Interviewer: How does a binder cover a strip of leucines and valines while accommodating the charged side chains around it? That is the problem at this site on the bacterial transcriptional regulator MntR.

The target is: MAKAVARKQLPAGITPVIEDYLKTIYFMAQEQAQVKTTDVAKRLRVKPSSVTAMLKTLADLKLVEYRPYYGVALTPLGNQIALEVIRHHRLIELYLVKALGFSWDEVHEEAEVLEHVLSEKLEARIAAHLGDPTLDPHGDPIPALDGTLPETATMTLADAPLRKRLRVVRVRDQDAERLRYIATLGLVPGAHLRLIERAPFEGPVTVRIGKRVHALDSRLARTILVEEAPRHPS

The starting minibinder, 73 residues long, is: SAFRRFSRSMSSEERSDHLYLLKELLKRLKERLKEYASNGDNDFDEHARRLASSLFRAIRRYYRYFRRLERRQ

Modelled complex:
């Protein structure tokens, strides 16, 4: 109800820059209790004065609540727009991989461009073409049309039980080089593995994937989310 | 080469839908690129413009490839 009314009342001219700010503020709010102007400036690689000017614009559009010293928070309307952009982003990543043969390490920047050009009609056609997916190529949840996020695993490979059958659910890293490395090991969403050994003091983990055995740095292992897979979920 | 493996697994109906999506993406990217050109240097992210141009050319190559496959049928 509020989404539909607020959407219809939204002025024309929500720009790609505005969308990038809202998406950035959304993710930062998931990471930290207070989203400050300086943090946004660092994340977007722009001057703090530019951020302050944009936050005032976003507040005038009723997309954020901004107060000096307390930082910025999304309004419900701002949050809705951020989730719609995230949905566009993740659908496009999956389209680029499935339909156009891009590698999962190549799609992030392309999706950043394409997310701003999707209409609701085109998005719906892409989603239908892909079979109404809930996960992107990295296992990230695709926000539903009502703005909800599908649940995802929280157990990392670094914390997983030894000698259990595991399945990779999600890889939270977006760095192209690390994603390429992870892919060379076969640790992509859907892959099956066993954790053989975990060295003490946050040392490396050793995994078996098929017949191959690999050691991974613990920091990399924490980016890989897994679940126990006694048989298979179909 | 990954593109060719994926394209060869498509049905005729899937290929037609795919061509429509590519054509619409190209249209919207072309419109965005025109906006960059008419705004000059005032409202400008040069990185985003270069990426949009590169992506337009890449998608256009895919579109032309799939269109040729459709014509062969």
């Amino acid at each position: 109800m509020a989404k539909a009314v607020a959407r219809k009342q939204l002025p024309a001219g929500i720009t790609p820059v505005i969308e990038d700010y809202l998406k950035t503020i959304y993710f930062m709010a998931q990471e930290q209790a207070q989203v400050k102007t300086t943090d946004v400036a660092k994340r977007l690689r722009v001057k703090p004065s530019s951020v302050t000017a944009m936050l005032k614009t976003l507040a005038d559009l009723k997309l954020v609540e901004y107060r000096p010293y307390y930082g910025v928070a999304l309004t419900p309307l701002g949050n809705q727009i951020a989730l719609e952009v995230i949905r566009h982003h993740r659908l496009i990543e999956l389209y680029l991989v499935k339909a156009l043969g891009f590698s999962w390490d190549e799609v992030h920047e392309e999706a950043e461009v394409l997310e701003h050009v999707l209409s609701e009609k085109l998005e719906a056609r892409i989603a239908a073409h892909l079979g109404d997916p809930t996960l992107d190529p990295h296992g990230d949840p695709i926000p539903a049309l009502d703005g909800t996020l599908p649940e995802t695993a929280t157990m990392t490979l670094a914390d997983a039980p030894l000698r259990k059958r595991l399945r990779v659910v999600r890889v939270r890293d977006q760095d192209a080089e690390r994603l390429r490395y992870i892919a060379t090991l076969g640790l992509v969403p859907g892959a099956h593995l066993r954790l053989i050994e975990r060295a003490p003091f946050e040392g490396p983990v050793t995994v078996r994937i098929g017949k191959r055995v690999h050691a991974l740095d613990s920091r990399l292992a924490r980016t890989i989310l897994v679940e126990e897979a006694p048989r298979h979920p179909s | 080469s990954a593109f060719r493996r994926f394209s060869r697994s498509m049905s005729s109906e899937e290929r037609s839908d795919h061509l429509y999506l590519l054509k619409e993406l190209l249209k919207r990217l072309k419109e965005r690129l025109k906006e960059y050109a008419s705004n000059g240097d005032n409202d400008f992210d040069e990185h985003a413009r270069r990426l949009a141009s590169s992506l337009f050319r890449a998608i256009r190559r895919y579109y032309r490839y799939f269109r040729r496959l459709e014509r062969r049928q």

Designer: Every structure and binding outcome here is predicted, not measured. Each design mutates the template, the best binder so far.

Interviewer: Binder Phe3 has no steady contact, while Asp17 forms a salt bridge with target Arg125 and hydrogen-bonds to His129. Would phenylalanine 3 to tryptophan with aspartate 17 to asparagine disrupt binding?

Designer: Yes, predicted binding suffers. No reliable pose emerges to show why.

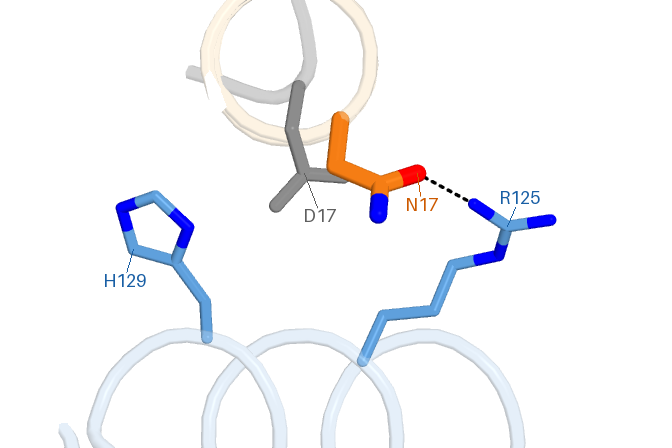
Aspartate 17 to asparagine, with the old side chain gray, the new orange, and target Arg125 and His129 blue. In every panel, a dashed line is a polar contact in that particular model; the text counts only contacts that most of the models share.

Interviewer: Binder Phe6 touches target Lys98 and Ala99, and Arg28 meets target Val117 and Ser119. What do phenylalanine 6 to glutamine, aspartate 17 to histidine and arginine 28 to valine do to affinity?

Designer: They are predicted to reduce it. The binder's placement is uncertain, and no single mutation can be blamed.

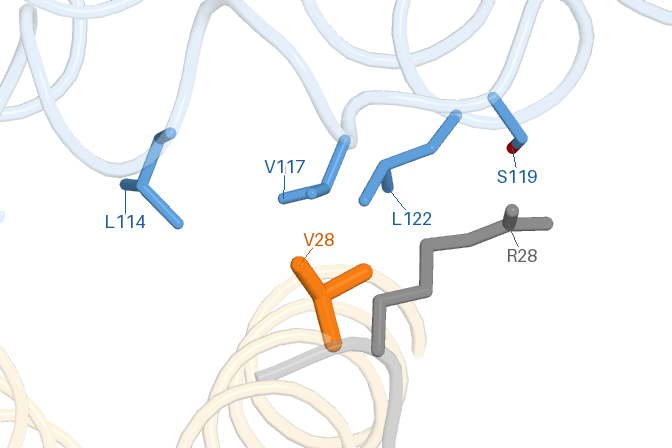
Arginine 28 to valine, near target Val117 and Ser119.

Interviewer: Binder Leu29 rests on target Leu114, and Ala52 grazes target Val113. Do phenylalanine 6 to lysine, leucine 29 to tyrosine and alanine 52 to leucine improve or worsen binding?

Designer: They worsen it in the model. Crowding is possible, but there is no dependable structure to check.

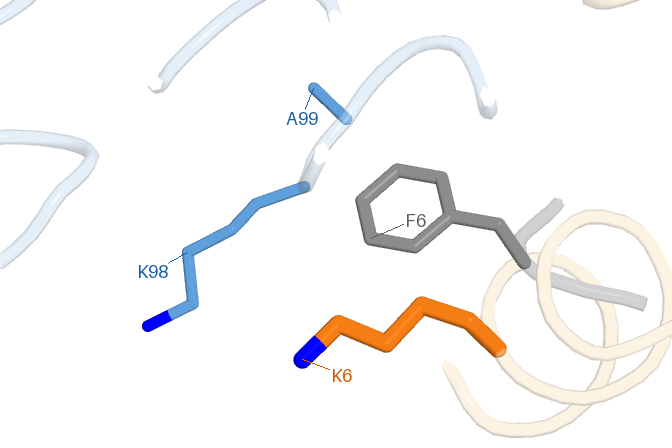
Phenylalanine 6 to lysine, near target Lys98 and Ala99.

Interviewer: Binder Glu14 only brushes target His129. Is glutamate 14 to aspartate with alanine 52 to aspartate bad news?

Designer: Yes, predicted binding is far worse, with no convincing pose. A carboxylate beside the target's nonpolar Val113 may be costly.

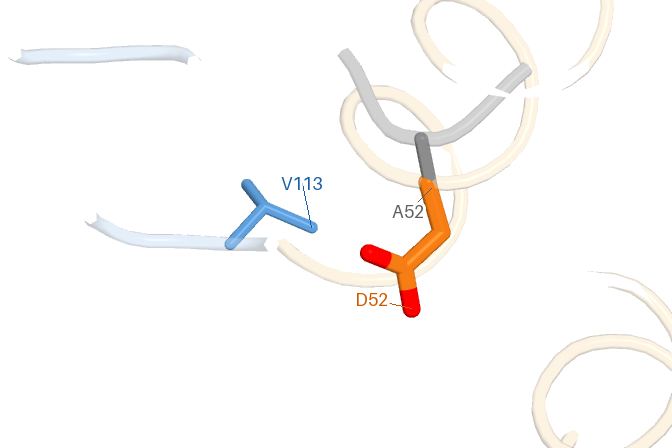
Alanine 52 to aspartate, near target Val113.

Interviewer: Binder Leu22 lies against target Tyr95 and Leu100. Characterise the effect of phenylalanine 3 to isoleucine with leucine 22 to glutamate.

Designer: Unfavourable: computed binding suffers, and the placement is unresolved. Glutamate would probably shed water there without gaining a compensating partner.

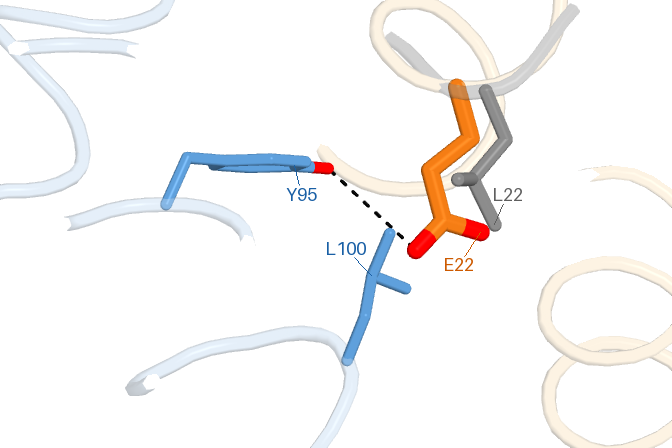
Leucine 22 to glutamate, near target Tyr95 and Leu100.

Interviewer: Binder Leu21 sits among target Tyr95, Arg125, Ile126 and His129. Would leucine 21 to isoleucine with phenylalanine 6 to tyrosine disrupt binding?

Designer: No, predicted binding improves, and this becomes the template. Ile21 also reaches target Leu122, and the Tyr6 hydroxyl offers a hydrogen bond to target His129. Either could explain the gain.

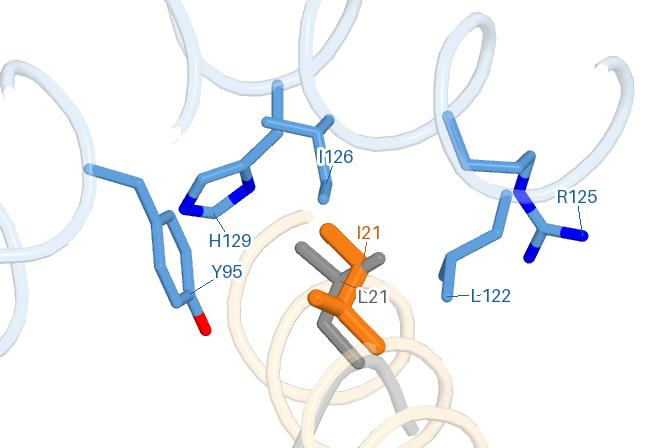
Leucine 21 to isoleucine, among target Tyr95, Leu122, Arg125, Ile126 and His129.

Interviewer: Binder Tyr20 leans on target Arg125, while Arg28 and Tyr62 hydrogen-bond to the target backbone at Val117 and Leu100 respectively. What do tyrosine 20 to glutamine, arginine 28 to serine and tyrosine 62 to phenylalanine do to affinity?

Designer: Expected affinity falls. Gln20 and Ser28 still touch target Arg125 and Val117, but Phe62 loses steady contact and both backbone bonds disappear. The smaller side chains may cover too little surface.

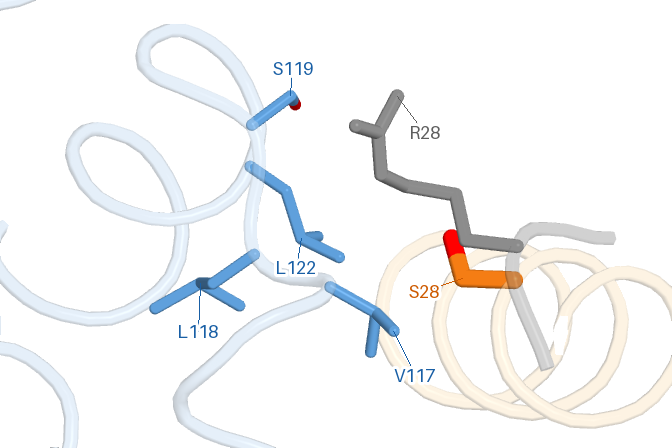
Arginine 28 to serine, near target Val117 and Ser119.

Interviewer: At those same backbone-bonding positions, do arginine 28 to leucine and tyrosine 62 to leucine improve or worsen binding?

Designer: Neither; the prediction looks neutral, so the template stays. Leu28 meets target Val117 and Leu118, and Leu62 touches target Leu100. Nonpolar packing may offset the lost hydrogen bonds.

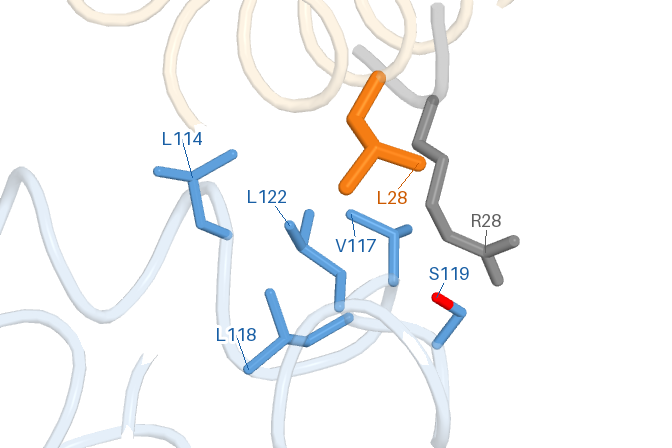
Arginine 28 to leucine, near target Val117, Leu118 and Ser119.

Interviewer: Binder Asp17 pairs with target Arg125, and Ile21 reaches target Leu122. Is aspartate 17 to glutamate with isoleucine 21 to leucine bad news?

Designer: Yes, modelled binding weakens. Glu17 keeps the salt bridge, but Leu21 misses target Leu122, suggesting that the side chain's branching matters.

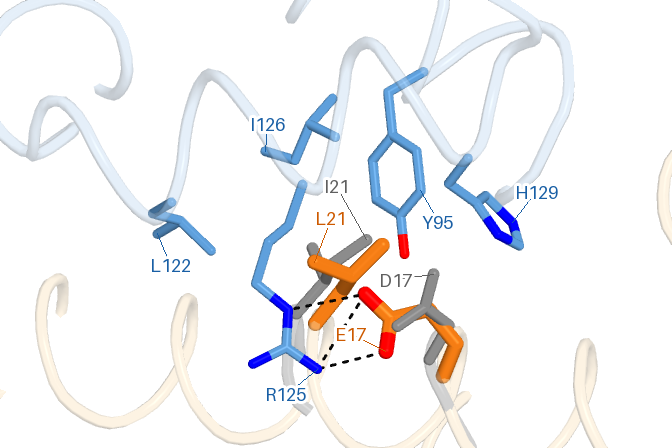
Isoleucine 21 to leucine and aspartate 17 to glutamate, near target Leu122 and Arg125.

Interviewer: Characterise the effect of glutamate 14 to phenylalanine, beside target His129, with aspartate 17 to leucine at the salt bridge.

Designer: Unfavourable, by prediction. Phe14 hardly reaches target His129, while Leu17 lies against target Arg125 and His129. Greasy side chains may suit this polar edge poorly.

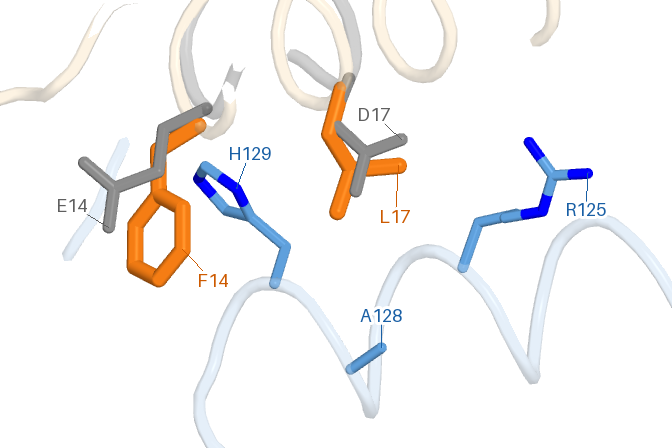
Aspartate 17 to leucine and glutamate 14 to phenylalanine, near target Arg125, Ala128 and His129.

Interviewer: Binder Tyr20 touches target Arg125, and His47 skims target Glu109. Would tyrosine 20 to tryptophan with histidine 47 to tyrosine disrupt binding?

Designer: No, they enhance predicted binding, and both enter the template. Trp20 spans target Lys121, Leu122 and Arg125, and Tyr47 hydrogen-bonds to target Glu109. The broader ring, the new bond or both may help.

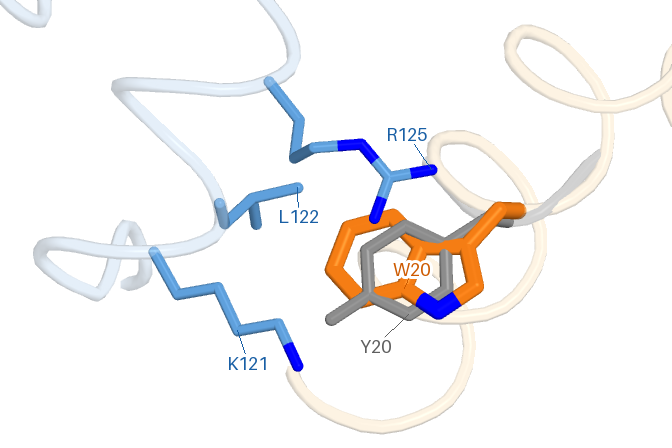
Tyrosine 20 to tryptophan, near target Lys121, Leu122 and Arg125.

Interviewer: With Leu29 on target Leu114 and Tyr47 bonded to target Glu109, what do leucine 29 to isoleucine and tyrosine 47 to glutamate do to affinity?

Designer: They leave computed affinity about the same, and the template stands. Ile29 keeps its contact, while Glu47 puts like charge near target Glu109. The contacts don't explain why that is tolerated.

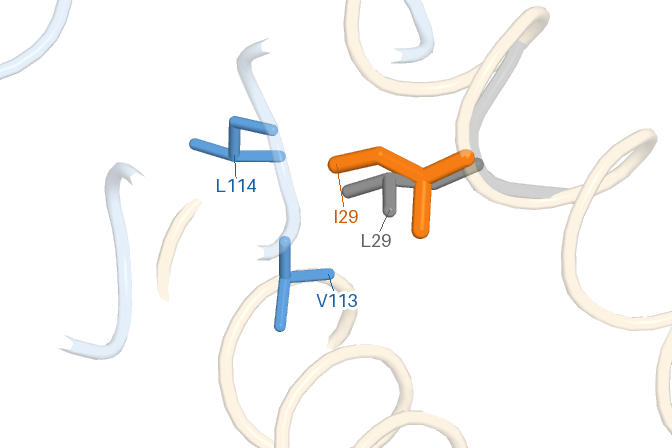
Leucine 29 to isoleucine, near target Val113 and Leu114.

Interviewer: Binder Asp17 engages target Arg125 and His129, while Arg28 and Tyr62 retain their bonds to the target backbone. Do aspartate 17 to serine, arginine 28 to leucine and tyrosine 62 to alanine improve or worsen binding?

Designer: They improve it in the prediction, and all three join the template. Ser17 and Ala62 scarcely touch the target, but Leu28 contacts its Val117, Leu118 and Leu122. Binder Ile21 and Leu25 gain contacts with target Leu122 and Tyr95 respectively. Better packing may outweigh the lost polar bonds, though Leu28 also appears in a neutral design and cannot take sole credit.

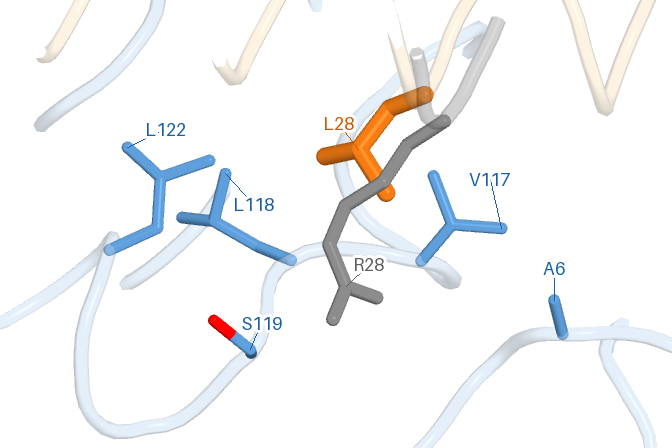
Arginine 28 to leucine, near target Val117, Leu118 and Leu122.

Interviewer: Binder Phe3 now touches target Leu100, Glu35 has no steady partner, and Leu55 nestles among target Leu96, Phe102, Glu110 and Leu114. Characterise the effect of phenylalanine 3 to valine, glutamate 35 to aspartate and leucine 55 to alanine.

Designer: Unfavourable: predicted binding drops. Val3 keeps its contact, but Ala55 only grazes target Phe102 and Glu110, probably leaving a hollow unfilled.

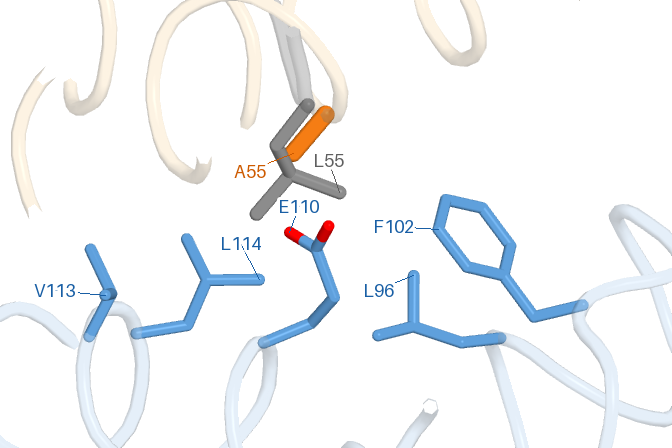
Leucine 55 to alanine, near target Leu96, Phe102, Glu110 and Leu114.

Interviewer: Binder Leu55 occupies that spot, while Ser17 and Ala62 brush target His129 and Leu100. Are serine 17 to histidine, leucine 55 to tryptophan and alanine 62 to tryptophan bad news?

Designer: Yes, modelled binding is far worse, and the binder shifts. His17 touches target His129, Trp55 moves to target Pro16, Val113, His116 and Val117, and Trp62 takes over target Leu96, Glu110 and Leu114. The rings may be too bulky for the previous arrangement.

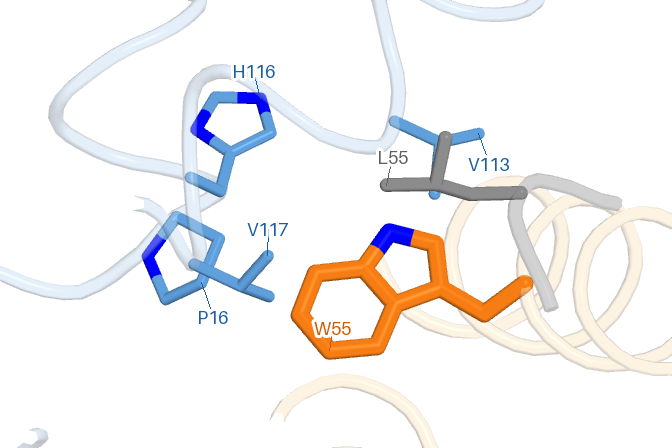
Leucine 55 to tryptophan, with the old binder laid onto the new pose, near target Pro16, Val113, His116 and Val117.

Interviewer: Which design is best overall?

Designer: The template carrying Tyr6, Ser17, Trp20, Ile21, Leu28, Tyr47 and Ala62. Its interface is confidently modelled, and its predicted binding is far better than the starting design's.

Its sequence is: SAFRRYSRSMSSEERSSHLWILKELLKLLKERLKEYASNGDNDFDEYARRLASSLFRAIRRAYRYFRRLERRQ

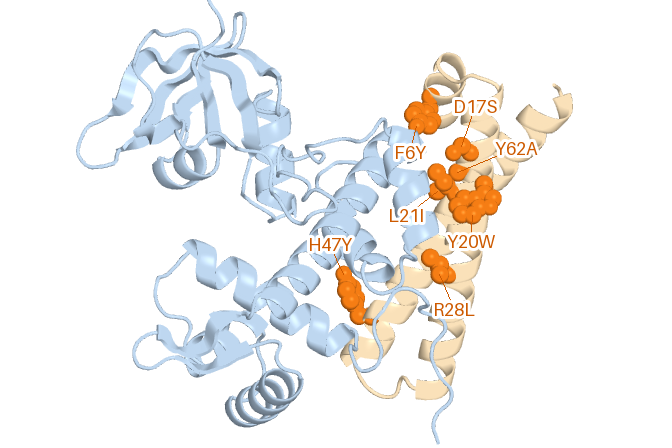
The final complex, with the target pale blue, the binder pale orange, and side chains that differ from the start as orange spheres.

Interviewer: What does this target want from a binder?

Designer: The predictions favour a well-fitted nonpolar face. On the binder's second helix, Ile21, Leu22, Leu25, Leu28 and Leu29 cover the target's Tyr95, Leu114, Val117, Leu118, Leu122 and Ile126, while Trp20 lays a broad ring across target Lys121 and Arg125. On the third helix, Leu51 meets target Val113, and position 55 appears to suit a medium-sized side chain such as leucine.

Binder Tyr6, His18 and Tyr47 supply hydrogen bonds to target His129, Tyr95 and Glu109 respectively, although the last looks dispensable. Positions 17 and 62 can be small, at least alongside Leu28.

Because the mutations come in groups, the warnings are inferences: the predictions favour keeping acidic groups out of binder positions 22 and 52, greasy ones away from 14 and 17, and position 55 neither tiny nor bulky.